# Antibody substitutions at the LytS GAF domain

The target is the GAF domain of the sensor protein LytS from Streptococcus agalactiae serotype III. The site consists of an exposed strand and the loops and helices around it.

Target sequence: LTPQSARSVCEIIKRHTNFDAVGLTDRSNVLAHIGVGHDHHIAGQPVKTDLSKSVIFDGEPRIAQDKAAISCPDHNCQLNSAIVVPLKINDKTVGALKMYFAGDKTMSEVEENLVLGLAQIFSGQ

The binder is an antibody Fv with a heavy chain (HC) and a light chain (LC).

Starting sequences: VH: QVQLVQSGAEVKKPGSSVKVSCKASGGTSIFQAISWVRQAPGQGLEYLGWIIFGFGSTKYNEKFKGRVTITADKSTSTAYMELSSLRSEDTAVYYCARLLELVVSSENDFAYWGQGTMVTVSS VL: DVVMTQSPLSLPVTLGQPASISCRSSQSLLYEYYGNSLYWFQQRPGQSPRRLIYKASNRDSGVPDRFSGSGSGTDFTLKISRVEAEDVGVYYCMQDRRNLITFGQGTKLEIK

Here is the predicted structure of the unmutated complex.
């Protein structure tokens, strides 16, 4: 994945879902972030949240149900929930796909099915 | 509020298989992981493996690899553990439990266990 | 594989006295972005286990404040400041590094 293709993927997902933000990372750095928080989740900068780092480390998905569980270091961050799934090649985590809600939104069946489908597509599983 | 309800006790002969069910009352998210743990009489807790409901991914204790199979049915919110080639030392109470922290919040998260299923293996 | 070692394995205690249970792991359980991946469970006679402490030191909802957890890295302690009759049971530490769970051997707490 290149930064340009990562941005395009995030834009497509954001446009067709109820997510307020969509991001992609490799193991260390943000590749793209579209939507809320774009001012402090910047392509080329390190992954900032312990939530994302934990998914990258153990290769298992996570959902944070409130702002404190996301643990964004920017105290003005308006993201209230996050879904982070690992991107795997040959059972090795190479990055993460991150999807967020800013308001009081919750994941519906639409977002749920998308998360599962995208995780399968990106992991080849 | 969520409860894990397991199938009833079983008596099995050596060499057969057992399949224990674990239903999550009140539904479950695609991120919920169900772990299986057993306890032989008078013994400690021994981990068997886990499954993540919607993702279907599993991880097994190497000791049981090849004999244990864990599956899930998201539509019924039910996980299953099947142990094959039973031996007398497999006599134990088998628990399902939510032990992994895949759903994260600032409020206290709950670990919860099923009531246990006694499996007796005797000739 | 991470080996979890508890001591003592048997702990007779007088009512109202403190109790202390040690858990040692063969590898550090301190992860930069998780904290300590160490958990304590209580199993009362005839019951399923119940979690008392998560991430080494955080008490679960509904757990009395006489229970406390401490420690970091490889050495962890569960303390009961004043043992009550309802505390009889077996106590287990658990770790979950990379979601590969292991338990300690258990510590049987009894009233003497």
């Amino acid at each position: 994945l290149t930064p340009q293709s990562a941005r395009s993927v995030c834009e497509i997902i954001k446009r067709h879902t109820n997510f307020d933000a969509v991001g992609l990372t490799d193991r260390s750095n943000v590749l793209a972030h579209i939507g809320v928080g774009h001012d402090h989740h910047i392509a080329g900068q390190p992954v900032k949240t312990d939530l994302s780092k934990s998914v990258i480390f153990d290769g298992e998905p996570r959902i944070a149900q409130d702002k404190a569980a996301i643990s964004c270091p920017d105290h003005n961050c308006q993201l209230n929930s996050a879904i982070v799934v690992p991107l795997k090649i040959n059972d090795k985590t190479v990055g993460a796909l991150k999807m967020y809600f800013a308001g009081d939104k919750t994941m519906s069946e639409v977002e749920e099915n998308l998360v599962l489908g995208l995780a399968q597509i990106f992991s080849g599983q | 509020q969520v409860q894990l309800v397991q199938s009833g006790a079983e008596v099995k002969k050596p060499g057969s298989s057992v399949k224990v069910s674990c239903k999550a009352s009140g539904g479950t998210s695609i991120f919920q992981a169900i772990s299986w743990v057993r306890q032989a009489p008078g013994q400690g807790l021994e981990y068997l493996g886990w499954i993540i409901f919607g993702f279907g991914s599993t991880k097994y204790n190497e000791k049981f690899k090849g004999r244990v199979t864990i599956t899930a049915d998201k539509s019924t919110s039910t996980a299953y553990m099947e142990l094959s080639s039973l031996r007398s030392e497999d006599t134990a109470v088998y628990y399902c439990a939510r032990l992994l922290e895949l759903v994260v919040s600032s409020e206290n998260d709950f670990a919860y266990w099923g009531q246990g299923t006694m499996v007796t293996v005797s000739s | 594989d991470v080996v979890m070692t508890q001591s003592p394995l048997s702990l007779p205690v007088t009512l109202g006295q403190p109790a202390s249970i040690s858990c040692r792991s063969s590898q550090s359980l301190l992860y930069e972005y998780y904290g300590n991946s160490l958990y304590w469970f209580q199993q009362r006679p005839g019951q399923s286990p119940r979690r008392l402490i998560y991430k080494a030191s955080n008490r679960d909802s509904g757990v009395p404040d006489r229970f406390s957890g401490s420690g970091s890295g490889t050495d962890f302690t569960l303390k009961i400041s004043r043992v009550e009759a309802e505390d009889v049971g077996v106590y287990y530490c658990m770790q979950d590094r990379r979601n590969l769970i292991t338990f300690g051997q258990g510590t049987k707490l009894e009233i003497k």

Numbering runs sequentially along each chain, without an antibody numbering scheme. All structures and effects described here come from computation, not experiment.

At the start, HC CDR3 pairs its backbone with target I63 and Q65. HC I30, F31 and F55 cover a largely hydrophobic patch, while LC Y31, Y33 and Y34 meet the target helix spanning D50 to D58. Each design is compared with its parent, the best design so far.

## Design 1: HC I52N/E101W

Q: What does HC I52N/E101W do?

A: The modelled interface deteriorates sharply, and the parent stays. HC N52 trades packing on target P61 for a hydrogen bond to E60. HC W101 loses the backbone hydrogen bond to target R62 and finds no lasting contact. Either substitution could be responsible.

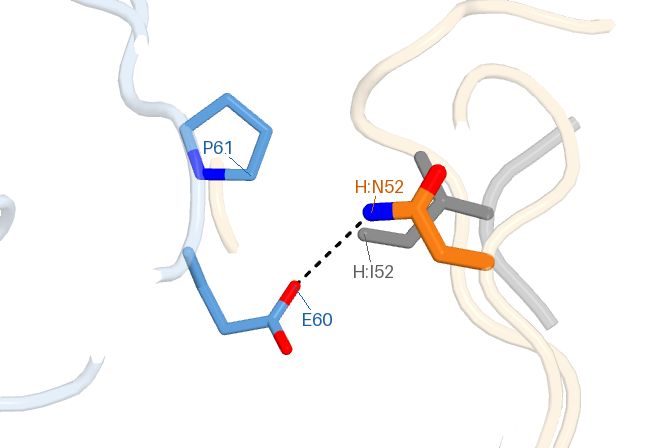
HC I52N is shown with target E60 and P61, with the old side chain gray, the new one orange and target residues blue. Only one of the repeated predictions is pictured each time, with dashes for its possible hydrogen bonds; some don't hold up in repeat predictions, and the text doesn't count them.

## Design 2: LC Y33W/Y34N

Q: How does LC Y33W/Y34N fare?

A: The pair is computed to be unfavorable and is dropped. LC W33 covers the same helix residues as tyrosine. LC N34, however, gives up packing on target S54 and R62 and hydrogen bonds to D58 and R62, suggesting that asparagine is too short here.

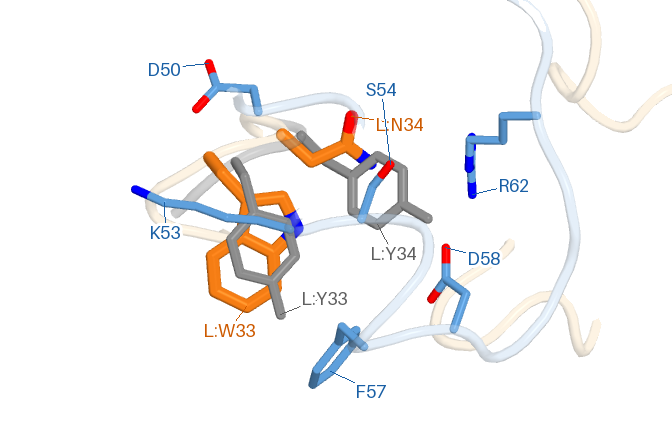
LC Y33W/Y34N is shown with target D50, K53, S54, F57, D58 and R62.

## Design 3: HC F31E / LC Y34D

Q: What happens when HC F31E / LC Y34D replaces two rings with acids?

A: The result is computed to be strongly unfavorable, so neither is kept. The binder cannot be placed reliably, leaving its contacts unknown. Plausibly, HC E31 suits the nonpolar target P61, I63 and I83 poorly, and LC D34 lacks tyrosine's reach.

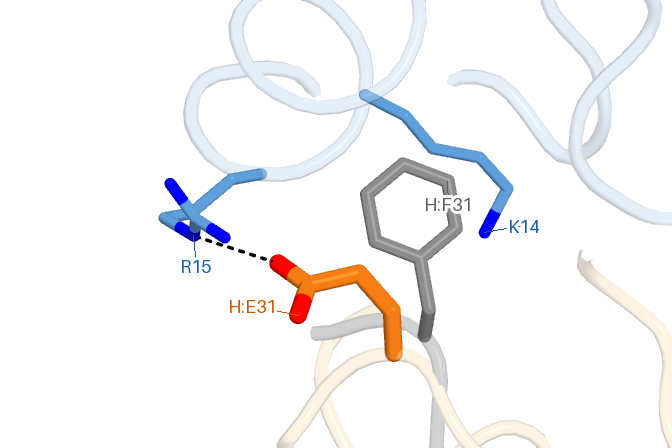
HC F31E is shown with target K14 and R15, the parent overlaid on the new pose.

## Design 4: LC Y33F

Q: What comes of removing a hydroxyl with LC Y33F?

A: The modelled interface improves, and this design becomes the parent. Both rings rest against target D50, K53, S54 and F57, so the contacts do not explain the gain. Phenylalanine may avoid the cost of partly burying a hydroxyl.

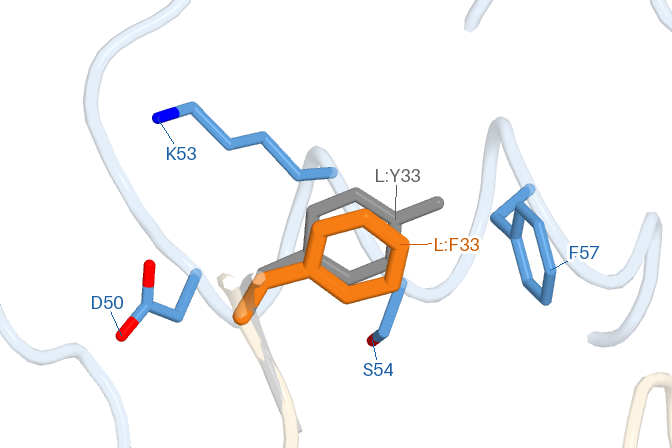
LC Y33F is shown with target D50, K53, S54 and F57.

## Design 5: HC I52R / LC S37V

Q: What is the effect of HC I52R / LC S37V?

A: It is computed to be favorable, and both substitutions carry forward. Where HC I52 only lay against target E60 and P61, arginine forms a salt bridge with E60 and a hydrogen bond to the P61 backbone. LC position 37 has no stable target contact before or after. The arginine is thus the likelier cause, though it is not tested alone.

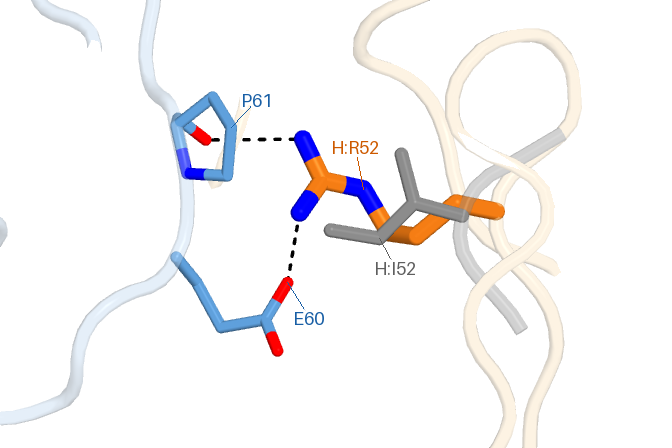
HC I52R is shown with target E60 and P61.

## Design 6: HC V103W

Q: How does the interface respond to HC V103W?

A: In the model it deteriorates greatly, so valine stays. Tryptophan still touches target I63 and Q65, but backbone hydrogen bonds from HC E101 to target R62 and from HC L102 to target I63 disappear. The bulky ring probably disturbs the strand pairing.

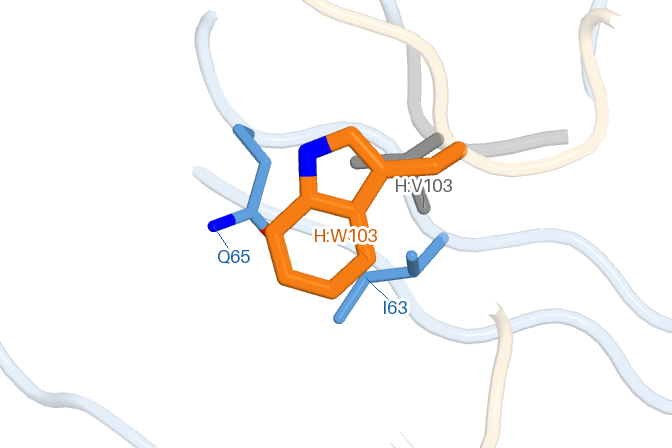
HC V103W is shown with target I63 and Q65.

## Design 7: LC R98W

Q: What does LC R98W change?

A: The modelled interface is about as good as before, and the parent stands. Tryptophan keeps arginine's packing on target F57 but loses the hydrogen bond to its backbone. New hydrogen bonds from HC S105 to target D66 and from LC Y34 to target S54 may compensate.

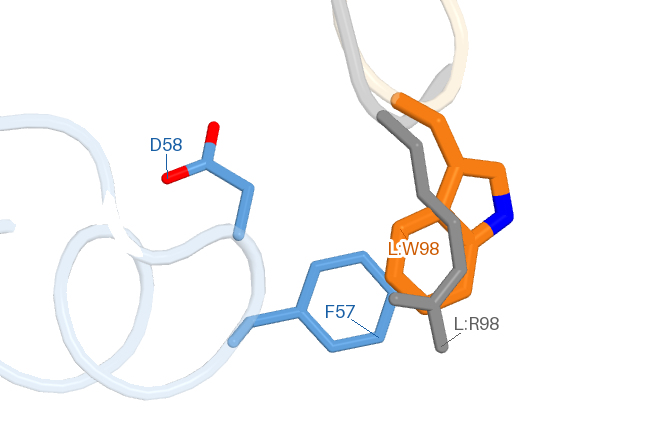
LC R98W is shown with target F57 and D58.

## Design 8: HC W50K/E101W

Q: How does HC W50K/E101W compare with the parent?

A: It is computed to be highly unfavorable and is set aside. In the parent, HC W50 lies against target E60 and the HC E101 backbone bonds to target R62. The variant has no dependable pose, so the fate of these contacts is unknown.

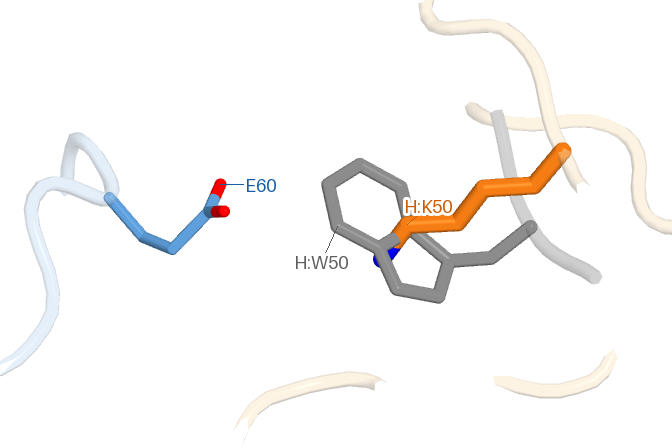
HC W50K is shown with target E60.

## Design 9: HC V103M / LC F33W

Q: What follows from enlarging two side chains with HC V103M / LC F33W?

A: The pair is computed to be roughly neutral and is not adopted. HC M103 keeps valine's contacts. LC W33 adds packing on target D50 and S54, which phenylalanine lacks in this parent, and a hydrogen bond to S54. Meanwhile LC Y34 lets go of target S54 and R62, perhaps cancelling the gain.

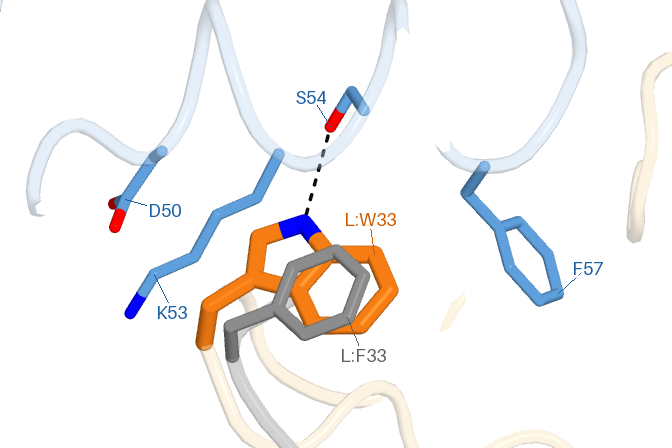
LC F33W is shown with target D50, K53, S54 and F57.

## Design 10: HC L102R

Q: What does adding a charge with HC L102R do?

A: The modelled interface deteriorates severely, and leucine is retained. Arginine gains a salt bridge with target D58 but sits near the positive target R62. HC R52 also loses its bonds to target E60 and P61, and HC W50 leaves target E60. Repulsion and disrupted neighbors appear to outweigh the new bridge.

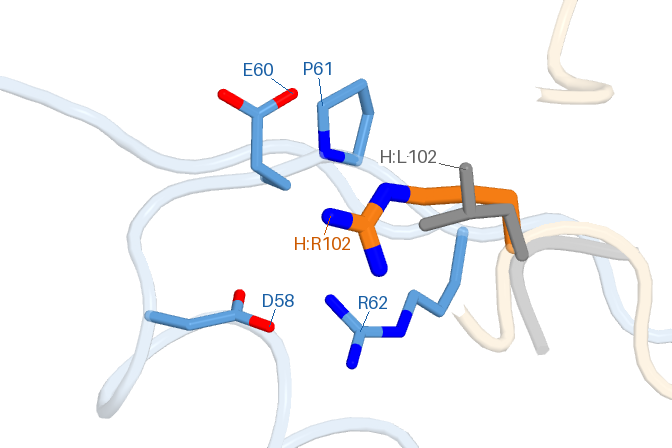
HC L102R is shown with target D58, E60, P61 and R62.

## Design 11: HC F31Y / LC Y31I

Q: How does HC F31Y / LC Y31I turn out?

A: Computed to be strongly unfavorable, it is discarded. HC Y31 keeps target I63 and M107 and reaches V115, but loses P61, R62 and I83. LC I31 still touches target F57. A hydroxyl may fit the hydrophobic patch badly, although losing the LC ring could also matter.

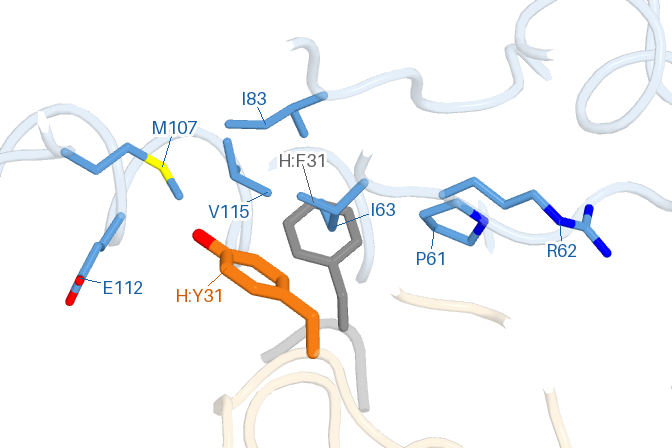
HC F31Y is shown with target P61, R62, I63, I83, M107, E112 and V115.

## Design 12: HC L102D / LC R98Y

Q: What results from HC L102D / LC R98Y?

A: The modelled interface deteriorates steeply, and the parent remains. No trustworthy pose emerges. Aspartate might be expected to attract target R62, but it removes the leucine surface that packed there, while LC Y98 may not reproduce arginine's bond to the target F57 backbone. Both explanations are conjecture.

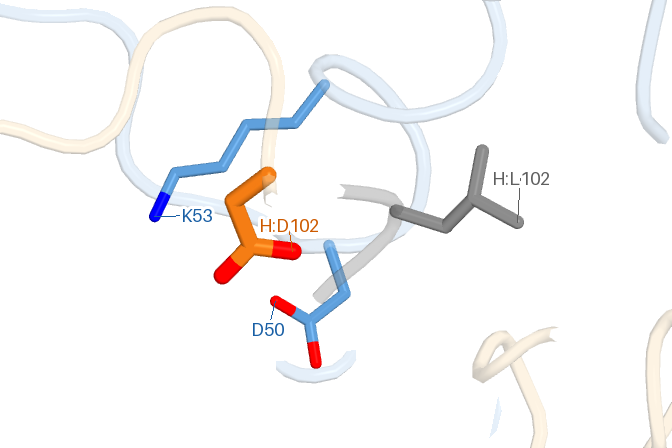
HC L102D is shown with target D50 and K53, the parent overlaid on the new pose.

## Design 13: HC G54W / LC F33Q

Q: What happens when HC G54W / LC F33Q adds one aromatic residue and removes another?

A: The exchange is computed to be very unfavorable and goes no further. HC W54 presses on target L116, which glycine only grazed, but HC F55 loses target P61 and V115. LC Q33 keeps target F57 and loses K53. Crowding in HC and thinner packing in LC could both contribute.

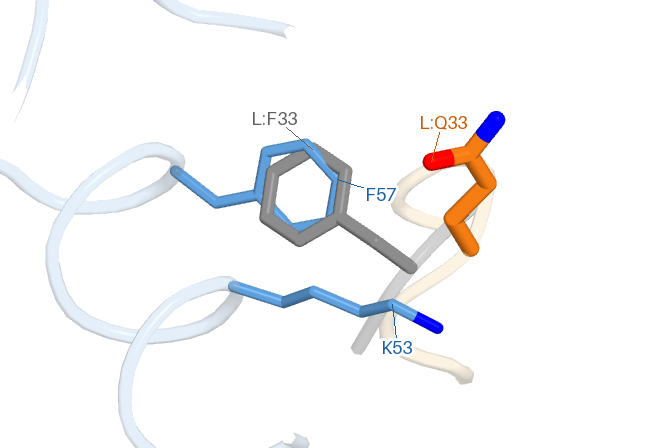
LC F33Q is shown with target K53 and F57, the parent overlaid on the new pose.

## Design 14: HC V103I / LC Y34E

Q: Where does HC V103I / LC Y34E leave the design?

A: The modelled interface holds about level, so the parent is kept. HC I103 packs like valine, and LC E34 forms a hydrogen bond to target S54 and a salt bridge with R62, while HC E101 loses its backbone bond to target R62. Glutamate seems long enough to engage tyrosine's partners.

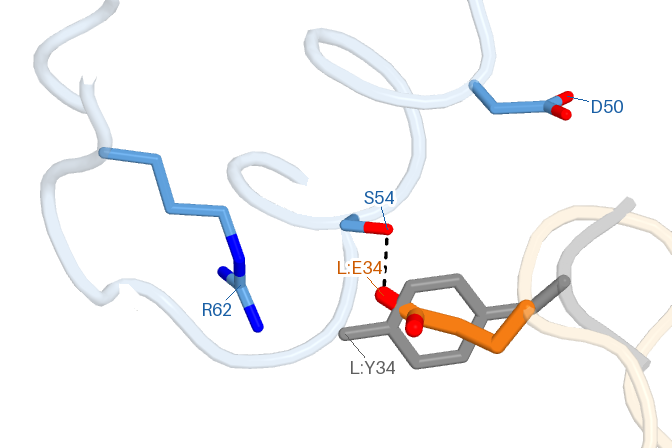
LC Y34E is shown with target D50, S54 and R62.

## Design 15: HC L102F/V103I

Q: What does HC L102F/V103I do?

A: The modelled interface improves slightly, and both substitutions are kept. HC F102 preserves packing on target R62 and the backbone bond to I63, and also reaches E60. HC I103 still meets target I63 and Q65. Nearby, HC R52 gains packing on target P61, and HC S57 a hydrogen bond to target E60. Fuller packing may help, but neither substitution is tested alone.

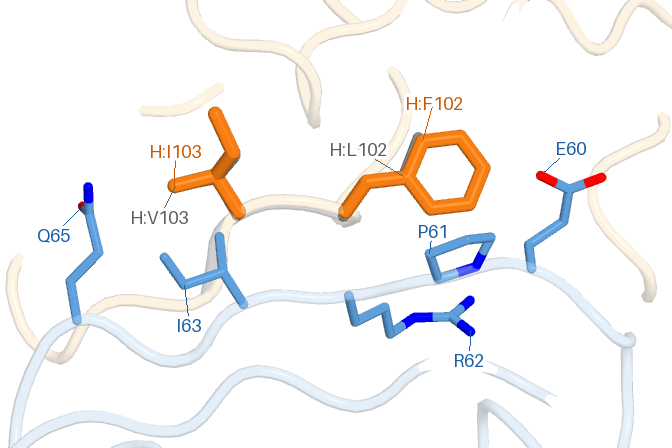
HC L102F/V103I is shown with target E60, P61, R62, I63 and Q65.

## The final design: HC I52R/L102F/V103I and LC Y33F/S37V

Design 15 is the best overall. Its interface is confidently predicted and is computed to be far more favorable than that of the start.

Final sequences: VH: QVQLVQSGAEVKKPGSSVKVSCKASGGTSIFQAISWVRQAPGQGLEYLGWIRFGFGSTKYNEKFKGRVTITADKSTSTAYMELSSLRSEDTAVYYCARLLEFIVSSENDFAYWGQGTMVTVSS VL: DVVMTQSPLSLPVTLGQPASISCRSSQSLLYEFYGNVLYWFQQRPGQSPRRLIYKASNRDSGVPDRFSGSGSGTDFTLKISRVEAEDVGVYYCMQDRRNLITFGQGTKLEIK

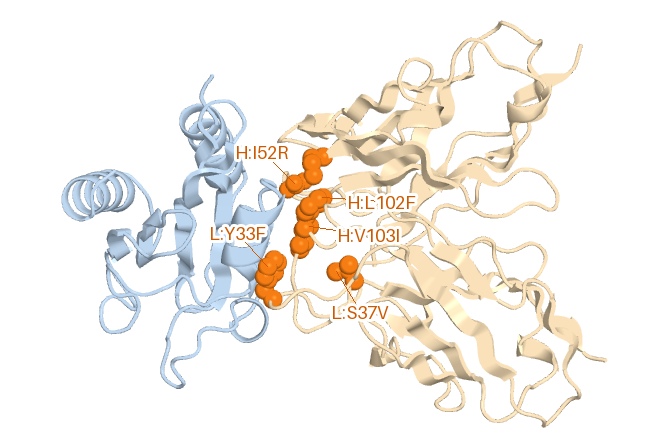
The final complex shows the target in pale blue, the binder in pale orange and side chains that differ from the start as orange spheres.

## What this target wants from a binder

The predictions favor intact backbone pairing of HC positions 102 and 104 with target I63 and Q65, with HC S105 and S106 bonding to target D66. HC 102 does best with a hydrophobic side chain, leucine or phenylalanine. HC 103 accepts valine and, in paired substitutions, isoleucine or methionine.

Beside the strand, the models favor phenylalanine at HC 31, sharing the hydrophobic patch with HC I30 and F55, and arginine at HC 52 facing target E60. On the helix, they favor an aromatic ring at LC 33, phenylalanine over tyrosine, and an LC 34 side chain able to bond with target R62, such as tyrosine or glutamate.

The clearest predicted liabilities are tryptophan at HC 103 and arginine at HC 102. Paired substitutions also cast doubt on polar groups at HC 31, aspartate at HC 102, tryptophan at HC 54 or 101, and short side chains at LC 34. In these models, a new contact seldom pays if it displaces established ones.